The site on ribosomal-protein-alanine N-acetyltransferase from Bacillales poses a mixed chemical problem. It presents a strand with backbone groups available for hydrogen bonding, aromatic side chains interleaved with glutamates, and a neighboring stretch of helix and loop with further charged residues. A binder has to cover the nonpolar surfaces while accommodating the charges beside them.

Target sequence: MAAMFSFDAFPRLETDRFILRKTEERDIADLYELYSDPEVVKYTPLHPLIDLDEARQEMNWHLEIFEQQVGIRWVIEDKASEKIIGTCGFLHYVKEYARTELGYDLAPAYWRCGIMSEVAVPIIAFGFNRMHLHCIEAKVDAANAASIGLLAKLGFKPASELKEYEFEKGQYIELLHFSMLRKEYRQLRFL

Starting minibinder, 65 residues: MSKVEEFIAALKSLDPEDLTLETVARLVDKYLPGNENVYVRYRENPKSGGYSATVYDGRYILEEV

Folding the sequences together gives this model.
Amino acid sequence: MAAMFSFDAFPRLETDRFILRKTEERDIADLYELYSDPEVVKYTPLHPLIDLDEARQEMNWHLEIFEQQVGIRWVIEDKASEKIIGTCGFLHYVKEYARTELGYDLAPAYWRCGIMSEVAVPIIAFGFNRMHLHCIEAKVDAANAASIGLLAKLGFKPASELKEYEFEKGQYIELLHFSMLRKEYRQLRFL
Amino acid sequence: MSKVEEFIAALKSLDPEDLTLETVARLVDKYLPGNENVYVRYRENPKSGGYSATVYDGRYILEEV
Repeated sequence: MAAMFSFDAFPRLETDRFILRKTEERDIADLYELYSDPEVVKYTPLHPLIDLDEARQEMNWHLEIFEQQVGIRWVIEDKASEKIIGTCGFLHYVKEYARTELGYDLAPAYWRCGIMSEVAVPIIAFGFNRMHLHCIEAKVDAANAASIGLLAKLGFKPASELKEYEFEKGQYIELLHFSMLRKEYRQLRFL
Repeated sequence: MSKVEEFIAALKSLDPEDLTLETVARLVDKYLPGNENVYVRYRENPKSGGYSATVYDGRYILEEV
């Protein structure tokens, strides 16, 4: 039997171009550069970071959700530059329902086709194969066409059962819900 | 008591029938004008009739109603 994942060691993943790993103190400057860019946070409720203390808070959030066993957020290290260019992972993990939410942020220079797919695929596989998830969800600002396109490309389906709105940055927006079920994931792998 | 704490208290004091998008919008406008870090998600399920609101500070959940 394959060993079940547990939150005793942060899982490291690797792709051709990227290392997916636990954030560390040395990442704070890169996290600041990433999240201080208005384009990175454009479709999020976050404001661009204004100092390194806020970037440390972002690092602490990564560490805390893993320690509390409610999420796993990888930093995306570009092997070529050794810089953190984004983050991707799971939040709001509910063990008894085997369900989690996928979230990600990427520097605008890396919004080219294929980069987030290269990162998200092994993370989704980890969720279904190692965490034994039944469902991965994603919530996306209805105006975020790039993210909607990415989720469709990854095989997520619209989930229309709920209406959800977010009051942020002096406005409210509609959040679209997407999901991928374990059985749908297994079908994609064999096709 | 901070404006965020007053907002959460007002949200928690609502009868379930008053937890609506309109009421949440009014409370946000009243207590959180210009607040850059706190945001609210309001969820409704038209089929089941369930409603909820979650108050966030950046990445962190402050309260669920």

All structures and binding effects described here are computed, and none is measured. At the start, binder strand 1 pairs with the target strand through backbone hydrogen bonds from V40, Y42 and E44 to target F167, Y165 and K163, respectively. Binder helix 2 covers target F167, while binder R59 and Y60 meet the helix bearing target W61. Each round mutates the reference, the best design so far, and is compared with it.

## Round 1: P46→H

Binder P46, in the loop after strand 1, rests against target K163. P46→H within the binding region is predicted to strongly disfavor binding. The variant cannot be placed reliably on the target, so its contacts are unknown. Proline's restricted backbone may help shape the end of the pairing strand. The starting design remains the reference.

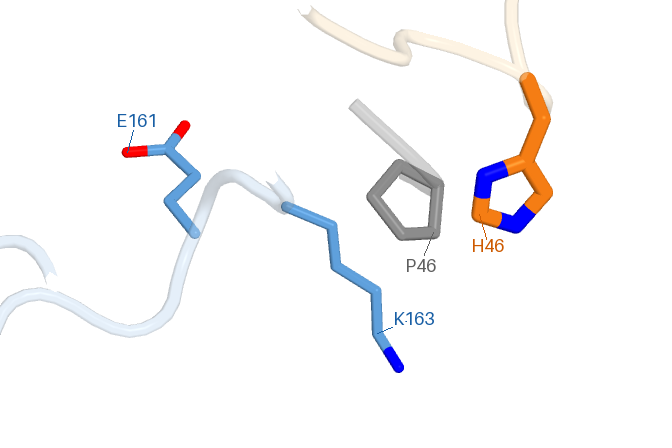
P46→H near target E161 and K163, with the variant overlaid on the earlier pose, the old side chain gray, the new one orange and target residues blue. Each close-up shows one of several predicted models, with close polar atoms joined by dashes; the description keeps to bonds found in a majority of the models.

## Round 2: A25→L

Binder A25, in helix 2, lies against target F167. The computed reading of A25→L is a probable loss in affinity. The leucine loses that contact and only grazes target Y172, suggesting that a larger side chain fits poorly where the helix meets these rings. The mutation is dropped.

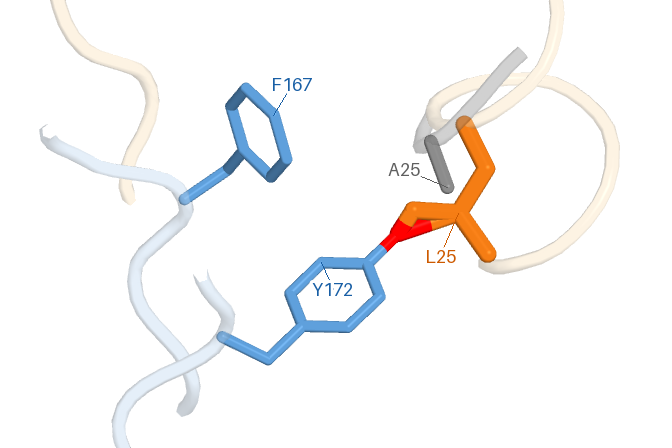
A25→L with target F167 and Y172.

## Round 3: Y42→M and N45→D

In binder strand 1, Y42 pairs with the backbone of target Y165, and N45 touches target L162. As far as predicted binding goes, Y42→M with N45→D is beneficial, and both mutations enter the reference.

M42 keeps the backbone bond, while D45 has no persistent target contact. Binder Y51 now packs against target Y165, and binder R43 loses its packing against target E164. The flexible methionine may leave room for Y51 to approach, although neither mutation can be credited alone.

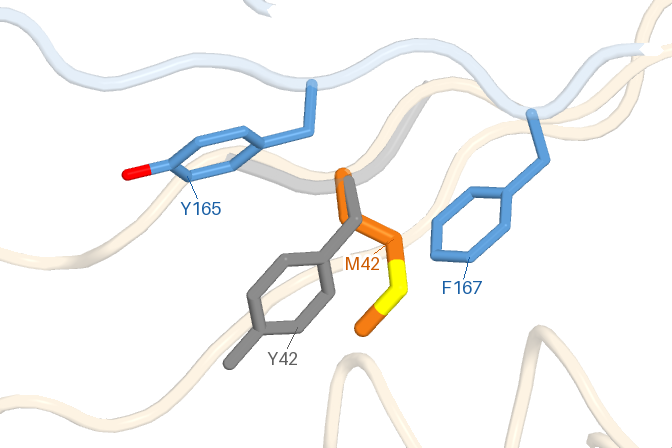
Y42→M with target Y165 and F167.

## Round 4: E36→K and Y39→E

Binder loop residue E36 touches and hydrogen-bonds to target H47, while Y39 in strand 1 lies against target P45 and E166. Together, E36→K and Y39→E are predicted to strongly disfavor binding, and neither is kept.

K36 forms a salt bridge with target E54, but E39 gives up the tyrosine's packing and puts a negative charge beside target E166. The binder shifts, and its R59 trades salt bridges with target E58 and D105 for one with E64. Lost packing and repulsion at position 39 are plausible causes, though the pair does not isolate them.

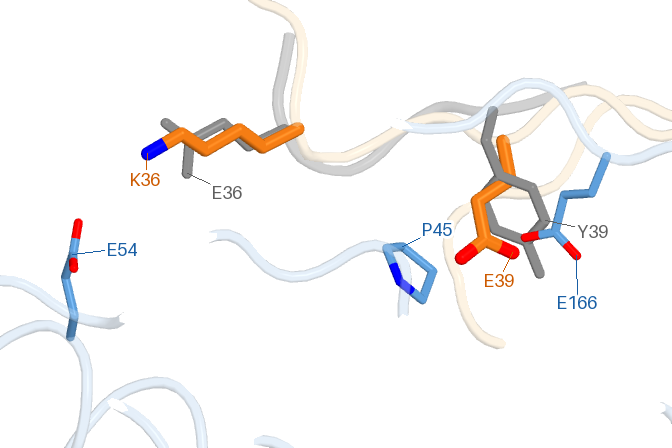
Y39→E and E36→K with target P45, E54 and E166, with the old binder overlaid on the new pose.

## Round 5: E36→R

Binder E36, still touching and hydrogen-bonding to target H47, now changes alone. The modelled result of E36→R is a probable gain in affinity, and this variant becomes the reference.

R36 lies against target H47 with a backbone hydrogen bond, bonds to the backbone of target P48, and forms a salt bridge with target E54. Binder R43 also gains packing against target L162 and E164. Arginine's reach and multiple hydrogen-bond donors appear to suit this loop. Since a positive charge is acceptable here, Y39→E becomes the likelier source of the loss in round 4.

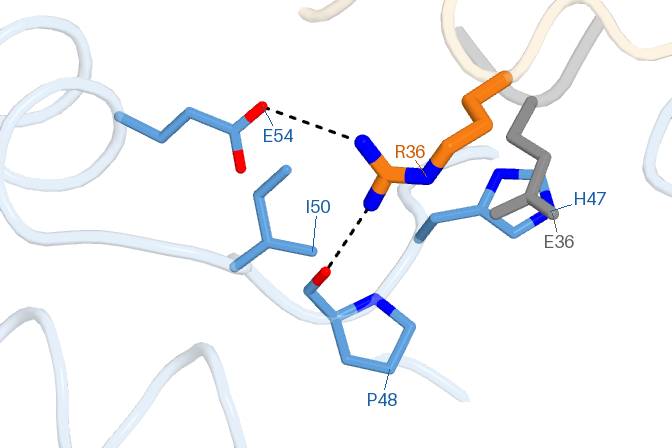
E36→R with target H47, P48, I50 and E54.

## Round 6: S13→A

Binder S13, in helix 1, makes no lasting contact with the target. For predicted binding, S13→A is neutral. Alanine makes no contact either, as expected away from the interface, and the reference keeps serine.

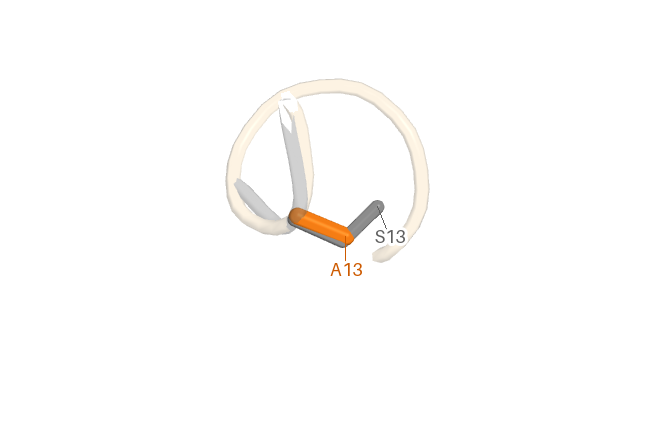
S13→A, with no target residue near enough to draw.

## Round 7: D29→R

Binder D29 sits in helix 2 without a regular partner on the target. D29→R has a neutral influence on computed binding. The arginine reaches target F167, but may add little at a ring that helix 2 already covers. It is not carried forward.

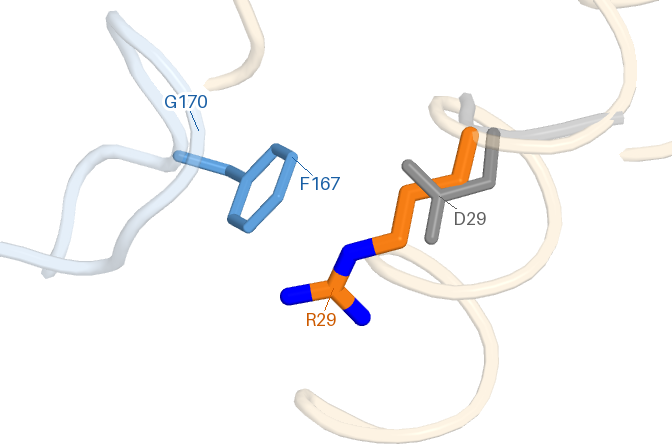
D29→R with target F167 and G170.

## Round 8: A25→L and R59→A

Binder A25 touches target F167. Binder loop residue R59 hydrogen-bonds to target Y35, lies against L46 and W61, and forms salt bridges with E58 and D105, close to the target's like-charged R73. The prediction for A25→L with R59→A is a probable loss in affinity, so the reference stands.

The binder repositions, with L25 against target F167, G170, Q171 and Y172. A59 touches target I65 and V70 but retains none of the arginine's polar network, and backbone hydrogen bonds to target Y172 and H47 disappear. The added packing apparently fails to compensate. Because A25→L was already unfavorable alone, the cost of R59→A is uncertain.

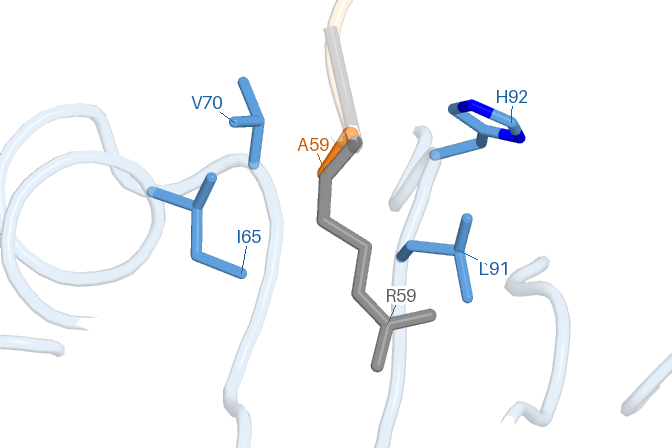
R59→A with target I65, V70, L91 and H92, with the old binder overlaid on the new pose.

## Round 9: K47→R

Binder K47, in the loop after strand 1, has no stable target contact. As far as modelled binding goes, K47→R is neutral. Arginine preserves the charge and likewise finds no partner, which probably accounts for the result. The reference is unchanged.

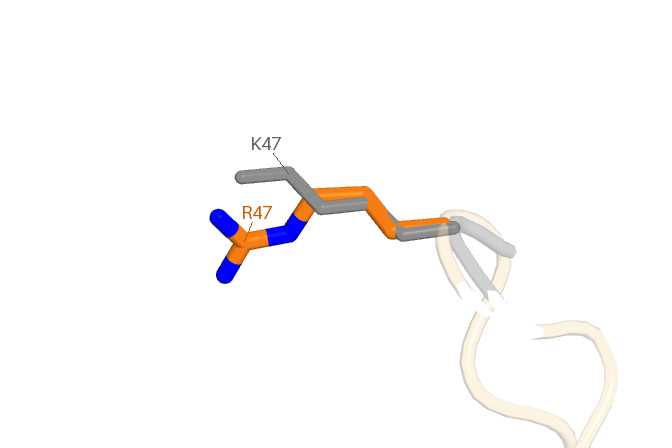
K47→R, with no target residue within drawing distance.

## Round 10: E44→D

Binder E44, in strand 1, touches target K163 and pairs with its backbone. E44→D is predicted to have a neutral influence on binding and is not adopted.

D44 keeps both interactions and adds a hydrogen bond to the same residue's backbone. Target L162 gains contact with binder D44 and P46 but loses it with R43. With charge and strand pairing preserved, these local adjustments seem to matter little.

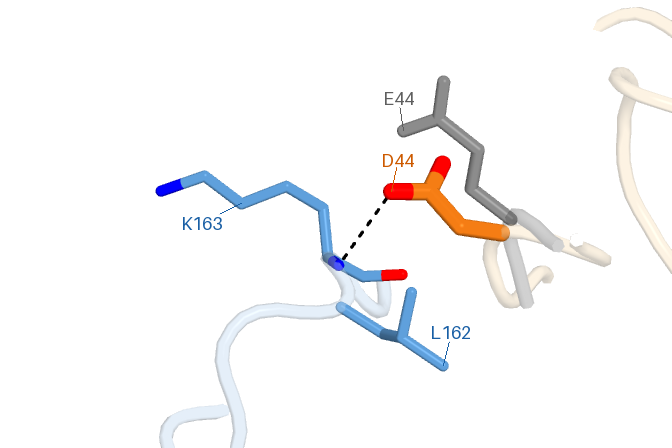
E44→D with target L162 and K163.

## Round 11: E44→Q and G58→F

Binder E44 pairs with and touches target K163, while binder loop residue G58 only brushes target L46. The computed reading of E44→Q with G58→F is probably no real difference, and neither is retained.

Q44 keeps the backbone bond but loses the packing. F58 lies against target L46, Q57 and E58. Binder R36 gains contact with target I50, and binder R41 stops packing against target E166. Gains and losses may offset each other, or the new surface may simply contribute little.

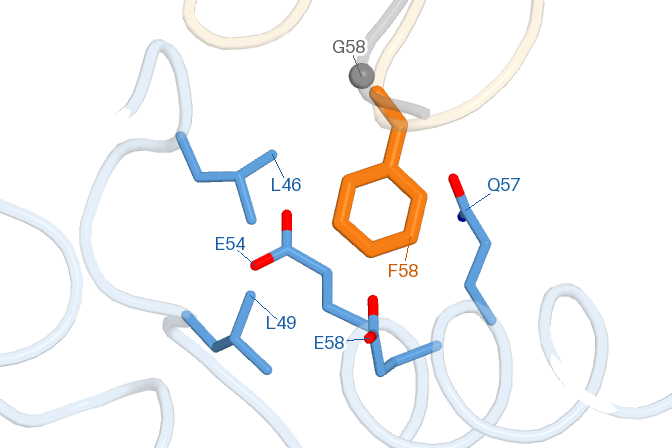
G58→F with target L46, L49, E54, Q57 and E58.

## Round 12: V4→I and M42→F

Binder V4, in helix 1, has no sustained target contact, whereas binder M42 pairs with target Y165 and touches target Y172. For predicted binding, V4→I with M42→F is strongly detrimental, and both are discarded.

I4 remains off the interface and F42 keeps the methionine's partners, so the contacts do not explain the loss. A rigid ring at position 42 may fit less well than methionine, consistent with round 3, but an effect of I4 on the binder's fold cannot be excluded.

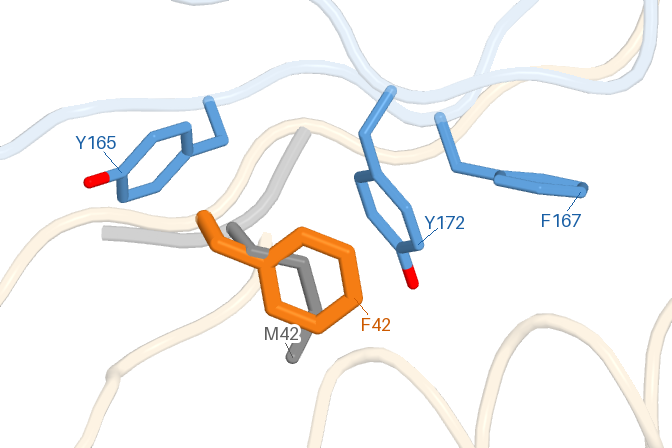
M42→F with target Y165, F167 and Y172.

## Round 13: R43→G and R59→H

Binder R43, in strand 1, touches target L162 and forms a salt bridge with target E164, near the positive target K139. Binder R59 holds its network with target Y35, L46, E58, W61 and D105. R43→G with R59→H has a neutral influence on predicted binding, and the reference keeps both arginines.

G43 scarcely reaches target K163 and E164, while H59 hydrogen-bonds to target E58 and lies against it and W61. Binder E44 and P46 gain contact with target L162. The lost salt bridges may be balanced by these contacts and by relief of repulsion from target K139 and R73.

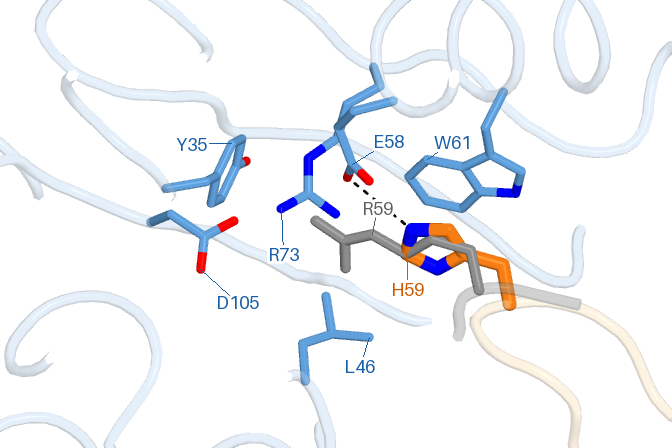
R59→H with target Y35, L46, E58, W61, R73 and D105.

## Round 14: L21→Q and E44→W

Binder L21, in helix 2, packs against target Y165 and Y172 and makes a backbone hydrogen bond to the latter. Binder E44 pairs with and touches target K163. The expected result of L21→Q with E44→W is a probable loss in affinity, leaving the reference in place.

Q21 retains its interactions with target Y172 but loses Y165, whereas W44 preserves the glutamate's contacts. Removing nonpolar cover from that tyrosine is the likelier cause, given the tolerance seen at position 44, although the bulky tryptophan may contribute.

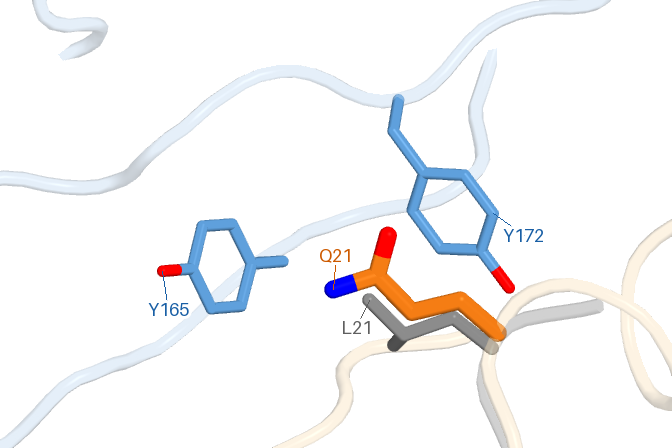
L21→Q with target Y165 and Y172.

## Round 15: V40→I and S52→Q

Binder V40, in strand 1, pairs with the backbone of target F167, and binder S52, in strand 2, has no consistent target contact. As far as predicted binding goes, V40→I with S52→Q is beneficial, and both join the reference.

I40 keeps the backbone bond, and Q52 stays off the target. Binder R43 gains a hydrogen bond to target S160 but loses its contact with L162 and its salt bridge with E164. Binder E44 now touches target L162 and adds a hydrogen bond to the backbone of target K163. The strand may have settled differently, but contacts at the mutated positions do not explain the gain or assign it to either mutation.

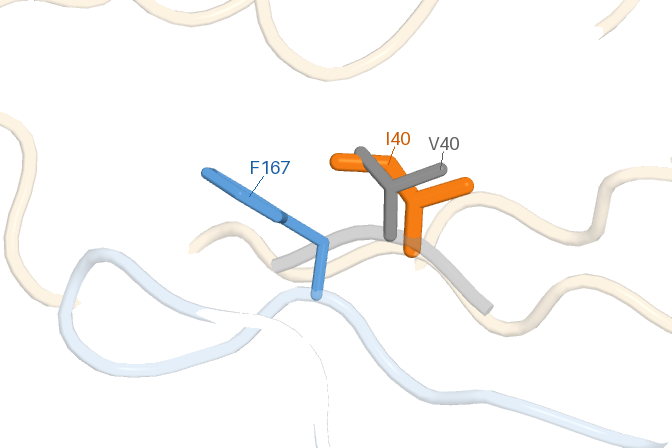
V40→I with target F167.

## The resulting design and the target's preferences

The best design is that of round 15, carrying E36→R, V40→I, Y42→M, N45→D and S52→Q. Its interface is modelled with confidence, and its predicted binding is far better than that of the starting design.

Final sequence: MSKVEEFIAALKSLDPEDLTLETVARLVDKYLPGNRNVYIRMREDPKSGGYQATVYDGRYILEEV

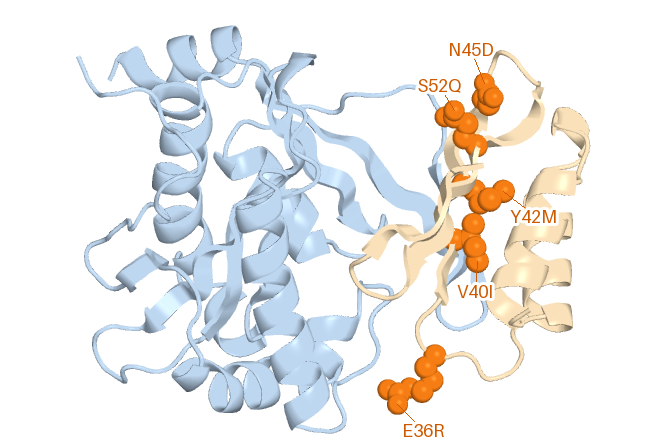
The final complex, with the target pale blue, the binder pale orange and side chains that differ from the start as orange spheres.

The predictions favor a binder that pairs its backbone at positions 40, 42 and 44 with target F167, Y165 and K163, and covers the target's aromatic rings with L21, a small A25, V28 and Y51. They favor isoleucine at 40 and methionine at 42, though these were tested only alongside Q52 and D45, respectively. Flanking the pairing, they favor arginine at 36 for the target loop at H47 and P48, tyrosine at 39, and proline at 46. Binder R59 and Y60 cover target W61, although histidine at 59 is tolerated together with glycine at 43.

The predictions argue against leucine at 25 and histidine at 46. With less certainty, because the evidence comes from paired mutations, they also argue against a negative charge at 39 beside target E166, an aromatic ring at 42 and a polar side chain at 21. Extra contacts from positions 29 and 58 bring no evident computed benefit.